Scientist: The target is a Knr4/Smi1-like domain-containing protein from an unclassified Pseudanabaena: MSDKERVKATWQRLEKWLGENFPPALENLRDPATDEAIASVESQIQMLLPQAVKESFKIHNGEEHNYLPGVLADEFWLIPLEHACETWRQLKDLAVELFGNEDNPTQWRSQVEGGIIFIKGSVKPLIGSPKWFPIADMNGDIIRFLDFDPPDGGTVGQVIEIDAEACQFQVIAPSFLEHLEQYAADLEAGLYAIEDGYLQSRDRLSLEELRIWGVPEYLKK

The starting design is an 89-residue minibinder: MRRPLTEIEKSALATAYIYLRFLAERMEEVRAERGGLTPDQEELYQKVRRALAGMGDIAPELEAYIREQDEANGGRREKRVERRRAARR

The two are predicted to dock like this:
């Protein structure tokens, strides 16, 4: 089954579940992005987005920001193209200003060993990058990106999650499409509930516990 | 002469501001827990503090934006931040 067909099928699963279990979230979804809007963003970020990502934007250009219950669980906002492009620009510019353009794995290992930051998987502990495209945002505290420049052991286009409040950096899926499919499957499996008007994971321990992961494999060399 | 930030600019810059604030807070916690920072860690801490100072002219606007978004969301961010700080102990 093609990536286009998988994305379409996954959105149909999400919309069915939401329509049956959390209808207000469907009203939050925006109209499709145009091919022109997508091409404009690719030109501005100077890279091509994966086909599955573009197909997803052509079904819904994210959702309205923070005004209605969202389609993603745990207060994540599915970011529209134009907001993602501006978030991308601001974060990559700040990262360059603060830390320069060079990877610094010795320093990153020192920060992990020092208990300052926490890394799970092959992800660079940056604030932003020209190769990180944002896709979901929990009120600025936690952002999910597509990562097109992973260190050794990572997958180009993997989904990473940067938890600013906890100084945590982790890989959460090998691609946007697999991420979206897993979310649909988790909804269907009953791993989420509606609580106080918000769609929340039934297991909230991960949001309330600091995870100590040790030094990631790519920093052990 | 600073122009007002647009809503898109506020959203994007708020993320960076939040990260810098929590990174500084985490480094202060480590300093307290371990009786100090190493020289390399202190250098990073000073970079973070300088970046926050450099955002000083927009920080009140970003703080207001963050509060406004959280008020619209029932204060859930503040409650989550407080719970997570307690859990780190």
């Amino acid at each position: 089954m093609s990536d286009k067909e998988r994305v379409k099928a996954t959105w149909q699963r999400l919309e069915k579940w939401l329509g049956e279990n959390f209808p207000p979230a469907l009203e939050n979804l925006r109209d499709p992005a145009t091919d022109e809007a997508i091409a404009s963003v690719e030109s501005q970020i100077q890279m091509l987005l994966p086909q599955a990502v573009k197909e997803s934007f052509k079904i819904h250009n994210g959702e309205e920001h923070n005004y209605l219950p969202g389609v993603l669980a745990d207060e994540f906002w599915l970011i529209p193209l134009e907001h993602a492009c501006e978030t991308w620009r601001q974060l990559k510019d700040l990262a360059v200003e603060l830390f320069g353009n060079e990877d610094n794995p010795t320093q990153w290992r020192s920060q992990v060993e020092g208990g300052i930051i926490f890394i799970k998987g092959s992800v660079k502990p940056l604030i932003g990058s020209p190769k990180w495209f944002p896709i979901a945002d929990m009120n600025g505290d936690i952002i999910r990106f597509l990562d097109f420049d992973p260190p050794d052991g990572g997958t180009v286009g993997q989904v990473i999650e940067i938890d600013a409040e906890a100084c945590q950096f982790q890989v959460i899926a090998p691609s946007f499409l697999e991420h979206l499919e897993q979310y649909a499957a988790d909804l269907e499996a009953g791993l989420y509930a509606i609580e106080d008007g918000y769609l929340q994971s039934r297991d909230r321990l991960s949001l309330e516990e600091l995870r100590i992961w040790g030094v990631p494999e790519y920093l052990k060399k | 002469m600073r122009r007002p930030l647009t809503e898109i600019e506020k959203s994007a810059l708020a993320t960076a501001y939040i990260y810098l604030r929590f990174l500084a807070e985490r480094m202060e916690e480590v300093r307290a827990e371990r009786g100090g920072l190493t020289p390399d860690q202190e250098e990073l801490y000073q970079k973070v503090r300088r970046a926050l100072a450099g955002m000083g002219d927009i920080a009140p606007e970003l703080e207001a934006y963050i509060r406004e978004q959280d008020e619209a969301n029932g204060g859930r961010r503040e409650k989550r931040v407080e719970r997570r700080r307690a859990a780190r102990r």

How does it sit?

Colleague: Its first helix lies along the target, with I8 against target H83 and E86, and Y19 against I127 and A164. The second helix reaches target L98 and F99, while arginines on the third pair with target E75, D141, D163, E165 and E208. All the structures and effects here are computed predictions, judged at the interface, rather than measurements. Each mutant is compared with the template, the best design so far.

Scientist: Does the K10R/F22L mutant, changed in the first helix, retain less affinity than the starting design?

Colleague: No, it is predicted to hold more, and becomes the template. F22 rests on target E165, whereas L22 also reaches D141, so the smaller side chain may fit better. Position 10 makes no lasting contact either way. Binder T15 also gains a hydrogen bond to target D137, while R26 loses one. Neither substitution can be credited alone.

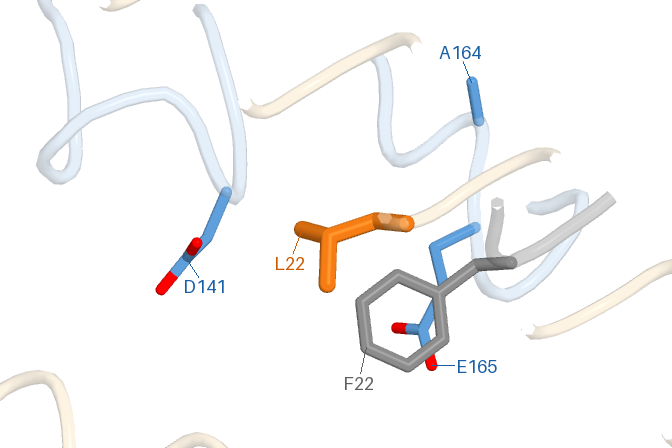
F22L beside target D141, A164 and E165, with the old side chain gray, the new one orange and target residues blue. Each close-up shows one of several predicted models, with close polar atoms joined by dashes; only those that persist from model to model count as bonds in the text.

Scientist: Does L13K/R76K give better affinity than the template has?

Colleague: No, poorer predicted affinity. In the third helix, K76 still lies against target Y198 but lacks arginine's salt bridge to E75. In the first, position 13 moves from target Q90 to L94, and the whole binder shifts. Either substitution could be responsible.

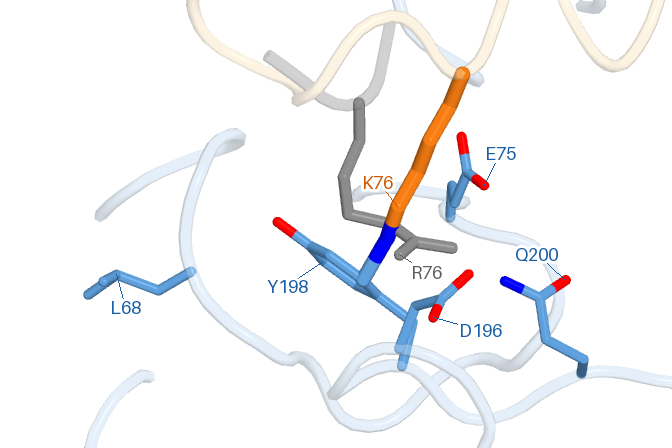
R76K with target E75, D196 and Y198.

Scientist: Does L22K/R80G sacrifice binding strength?

Colleague: No, modelled strength is about preserved, though the template stays. K22 keeps target E165 but loses D141. Glycine in the third helix gives up R80's salt bridges to target E75 and D141 and its packing on M138. The binder resettles, making new first-helix contacts with target Q90, L91 and L94, which may compensate.

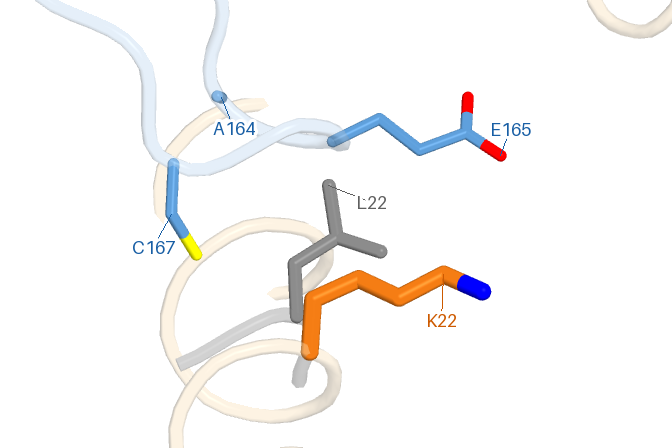
L22K near target A164, E165 and C167, with the old binder laid onto the new pose.

Scientist: Does R80I alone retain less affinity?

Colleague: Yes, far less in the prediction. Isoleucine still touches target M138, but it sits against acidic D74 and E75 with no charge to offer, and both salt bridges disappear. The binder shifts too. Since the glycine mutant is tolerated, lost charge may not be the whole explanation: a greasy, branched group may suit this spot badly, or K22 may have compensated there.

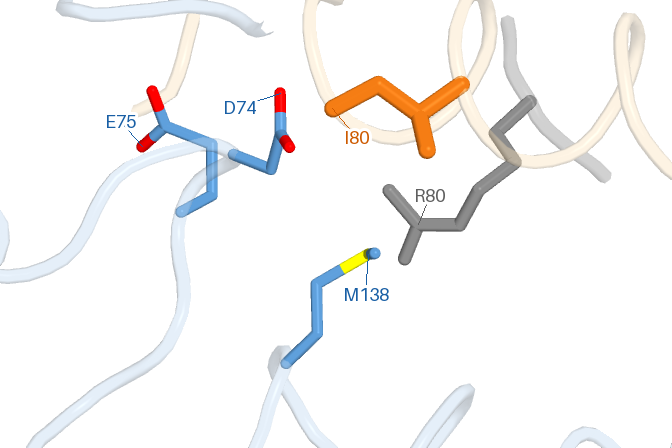
R80I with target D74, E75 and M138, the old binder overlaid on the new pose.

Scientist: Does R76H give better affinity?

Colleague: No, about equal predicted affinity, so it is not carried forward. Histidine loses the salt bridge to target E75, but keeps Y198, adds packing on L68 and D196, and hydrogen-bonds to the D196 backbone. That looks like an even trade.

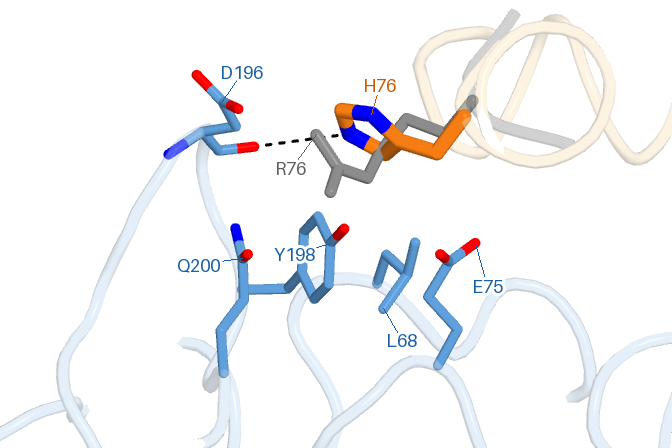
R76H among target L68, E75, D196 and Y198.

Scientist: Does E9P/L44Q sacrifice binding strength?

Colleague: Yes, a great deal of predicted strength. In the second helix, L44 leaves its hydrophobic partner, target F99, and the glutamine hydrogen-bonds to Q107 instead. E9 only grazes target E86; P9 meets Q90, but proline may distort the first helix. The binder moves, and I8 loses target E82, H83 and E86. Both substitutions are plausible culprits.

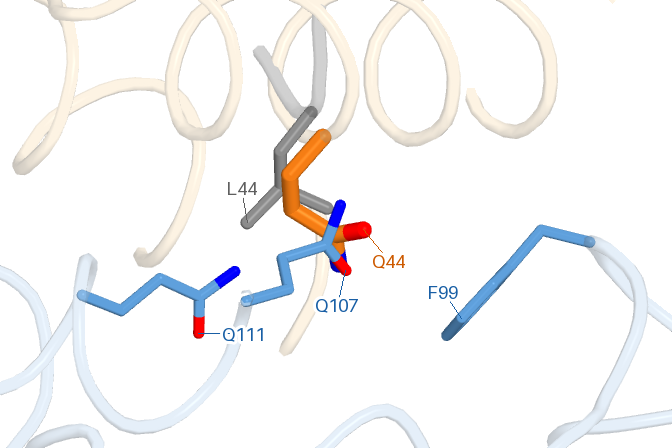
L44Q near target F99, Q107 and Q111, with the old binder laid onto the new pose.

Scientist: Does the A51G/V81I mutant retain less affinity?

Colleague: No, it is computed to hold more, and is the new template. V81, in the third helix, only brushes target D141, while the longer isoleucine packs against E165. Position 51, in the second helix, makes little contact either way, though nearby K47 moves from target L98 to F99. The added packing may help, but the two effects aren't separated.

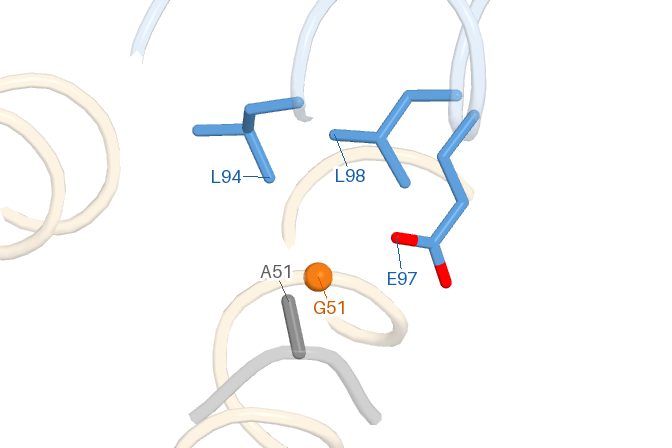
A51G beside target L94, E97 and L98.

Scientist: Does R85K, near the end of the third helix, give better affinity?

Colleague: No, poorer modelled affinity. R85 forms a salt bridge with target E165, which lysine hardly reaches. The charge is unchanged, so arginine's length and broad hydrogen-bonding tip probably matter.

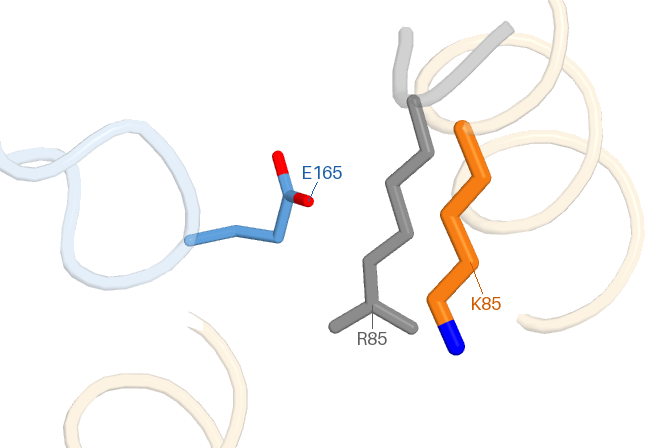
R85K with target E165.

Scientist: Does T15R/L37M sacrifice binding strength?

Colleague: No, predicted strength is roughly preserved, and the template stands. In the first helix, R15 replaces threonine's hydrogen bond to target D137 with a salt bridge, and trades packing on I143 for W77. Loop residue 37 goes from skimming target I116 to no lasting contact. The new salt bridge brings no evident net gain.

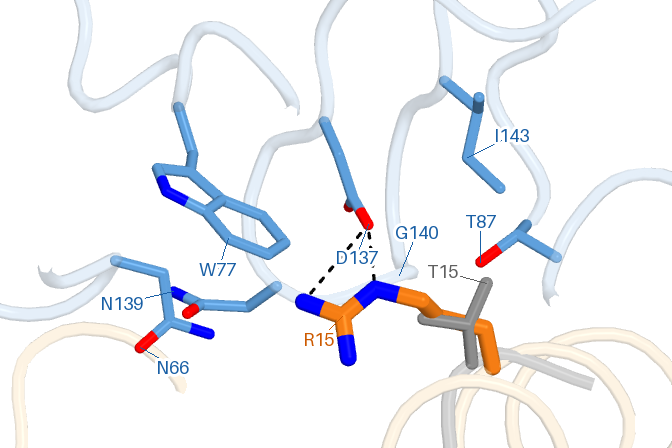
T15R among target W77, D137, G140 and I143.

Scientist: Does the L22I/N73G mutant retain less affinity?

Colleague: Yes, far less is predicted. L22 now packs against target D141, A164 and E165, but isoleucine keeps only E165. N73, in the second helix, lies against target Y67 and Y198 and hydrogen-bonds to E75 and Y198; glycine loses nearly all of that. Two sites weaken together, so the blame can't be apportioned.

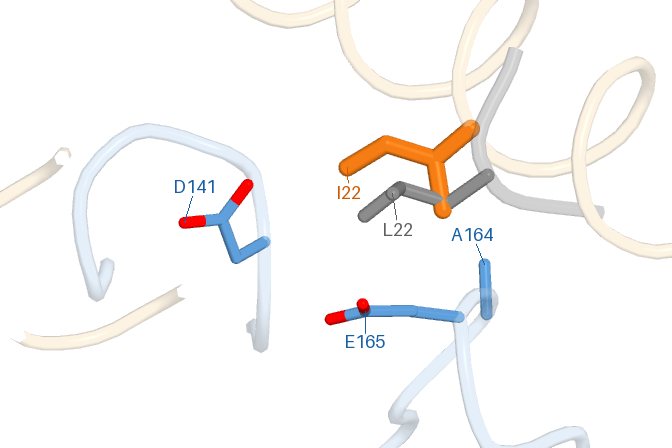
L22I beside target D141, A164 and E165.

Scientist: Does R85S give better affinity?

Colleague: No, much poorer computed affinity. Short, neutral serine loses target E165 altogether, and binder T15 drops its hydrogen bond to D137. Arginine, lysine and serine fall in order of how well they engage E165, suggesting that this salt bridge matters.

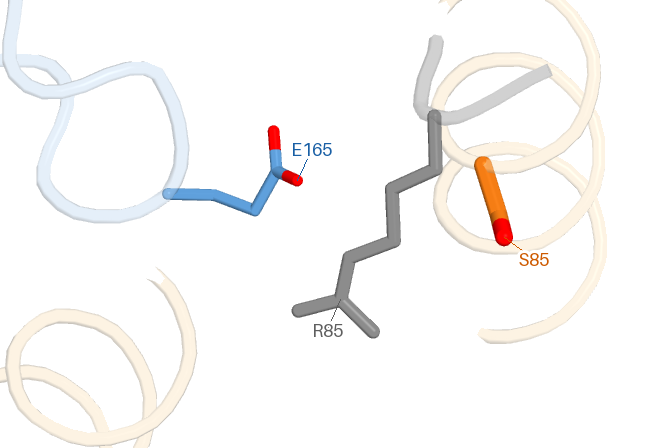
R85S with target E165.

Scientist: Does E9N/R83E sacrifice binding strength?

Colleague: Yes, predicted strength falls sharply. N9 gains a hydrogen bond to target E86, which looks helpful. But R83, in the third helix, forms a salt bridge with target E208, and glutamate loses it while bringing negative charge to an acidic region. I suspect the charge reversal, though it isn't isolated.

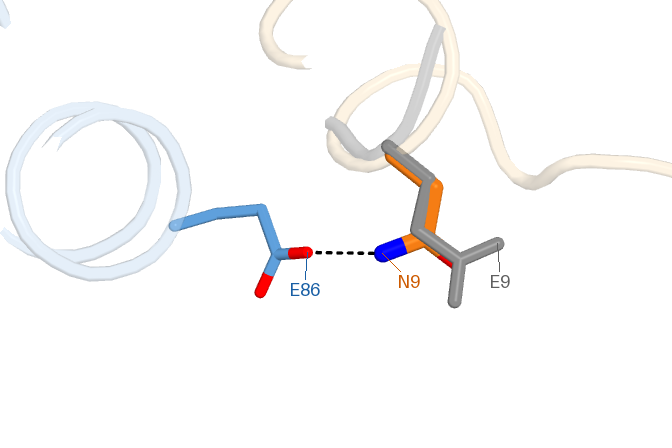
E9N beside target E86.

Scientist: Does the R76Y mutant retain less affinity?

Colleague: Yes, less in the model. Tyrosine packs against target L68, E75 and Y198, but the salt bridge goes, as does binder N73's hydrogen bond to Y198. Like lysine, and unlike histidine, it makes no replacement hydrogen bond, so packing alone seems insufficient here.

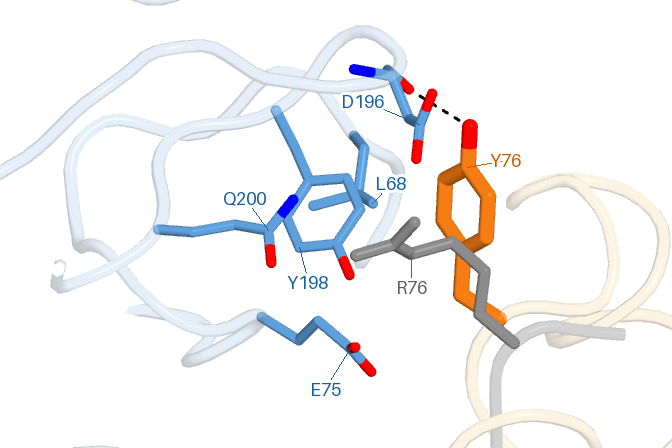
R76Y among target L68, E75 and Y198.

Scientist: Does A16I/G51W give better affinity?

Colleague: No, poorer predicted affinity. Both small residues have only glancing contacts, whereas I16, in the first helix, packs against target Q90 and L91, and W51 against L94. However, binder A12, T15 and Y19 lose contacts with target Q90, G140 and I162, respectively. The added bulk may disturb its neighbours' fit.

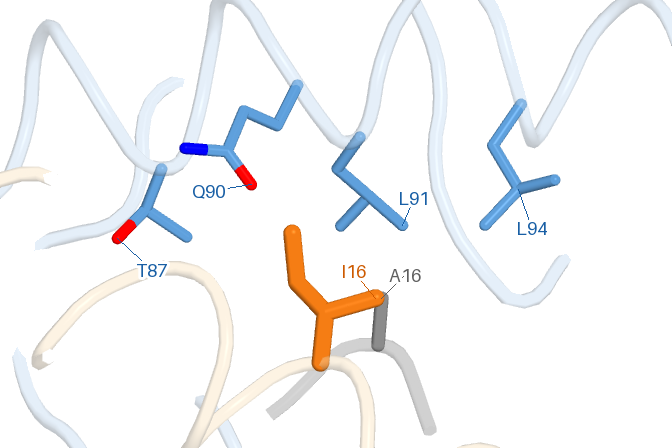
A16I with target T87, Q90, L91 and L94.

Scientist: Does I8R/L44S sacrifice binding strength?

Colleague: Yes, the modelled loss is large. R8 touches the same target residues as isoleucine, E82, H83 and E86, without forming a salt bridge. S44 gives up target F99 for a hydrogen bond to Q111. Losing that hydrophobic contact may be costly, but R8 could contribute.

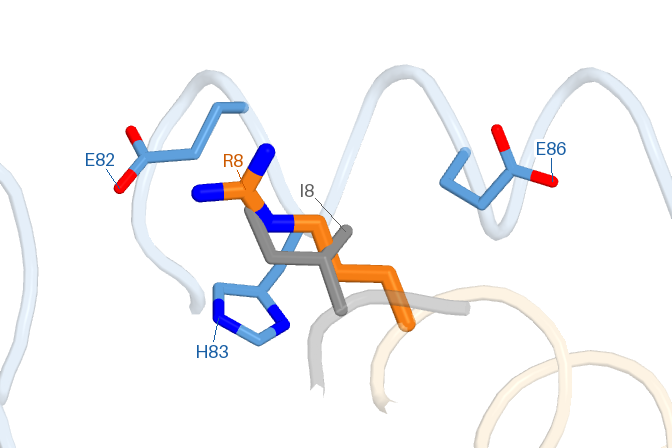
I8R against target E82, H83 and E86.

Scientist: Does the L44E/R83K mutant retain less affinity?

Colleague: Yes, it is expected to retain less. E44 still touches target F99 and adds a hydrogen bond to Q107, but puts a charge beside an aromatic ring. K83 loses the salt bridge to target E208 despite staying positive. Either could account for the drop.

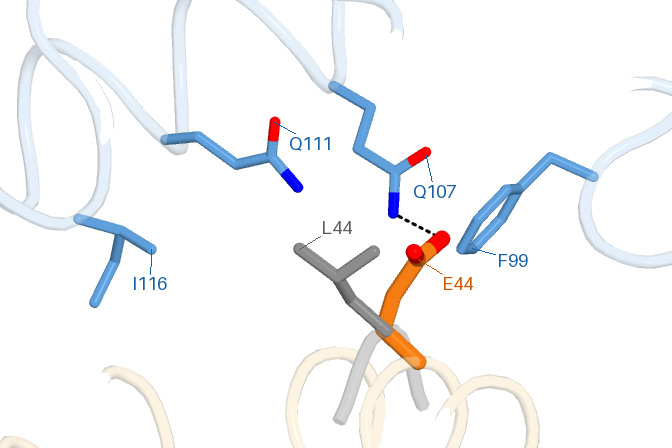
L44E near target F99, Q107 and Q111.

Scientist: Does Y19R, in the first helix, give better affinity?

Colleague: Yes, better predicted affinity, and it becomes the template. Tyrosine packs against target I127, I143, I162 and A164. Arginine keeps I143 and A164 while hydrogen-bonding to the backbone of G140, D141 and I162. Its long stem can pack while its tip donates to carbonyl oxygens, which probably explains the gain. Binder R77 and R80 also pick up target N139, though T15 loses its contacts.

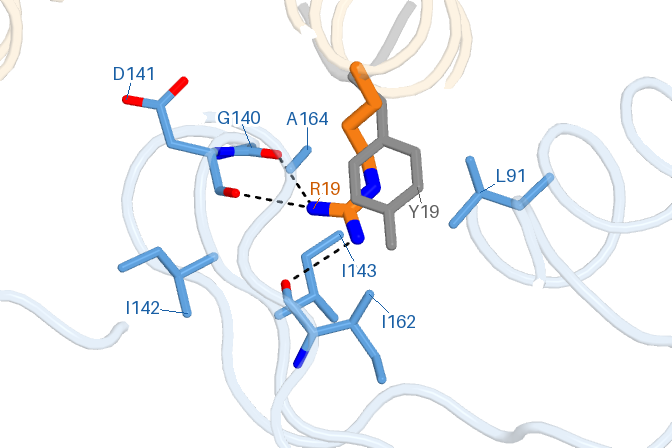
Y19R among target G140, D141, I143, I162 and A164.

Scientist: Which design comes out best overall?

Colleague: The one carrying K10R/Y19R/F22L/A51G/V81I, predicted to bind far better than the start, with a confidently modelled interface: MRRPLTEIERSALATAYIRLRLLAERMEEVRAERGGLTPDQEELYQKVRRGLAGMGDIAPELEAYIREQDEANGGRREKRIERRRAARR

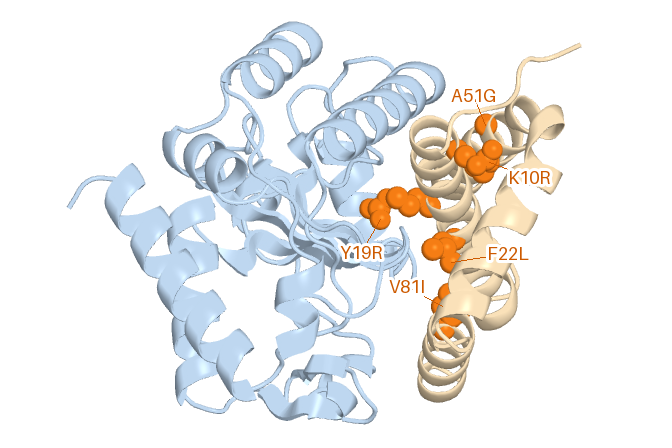
The final complex, with the target pale blue, the binder pale orange and side chains that differ from the start as orange spheres.

Scientist: So what does this target want from a binder?

Colleague: The predictions favor arginine at binder position 19, bonding to the backbone around target G140, and at 85, pairing with E165. Those have the clearest support, from single substitutions. They sit within a wider network, with binder R77 and R80 on target D141, R83 on E208, and R84 and R88 on E165. Position 76 seems to need a polar bond as well as packing on target Y198, and either arginine or histidine supplies it.

Paired substitutions give weaker support for leucine at binder 22, isoleucine at 8 and 81, asparagine at 73, and leucine at 44 against target F99. The predictions argue against lysine or serine at 85, isoleucine at 80 and tyrosine at 76. More tentatively, they favor avoiding glutamate or lysine at 83, polar residues at 44, proline at 9, and added bulk at 16 and 51 together.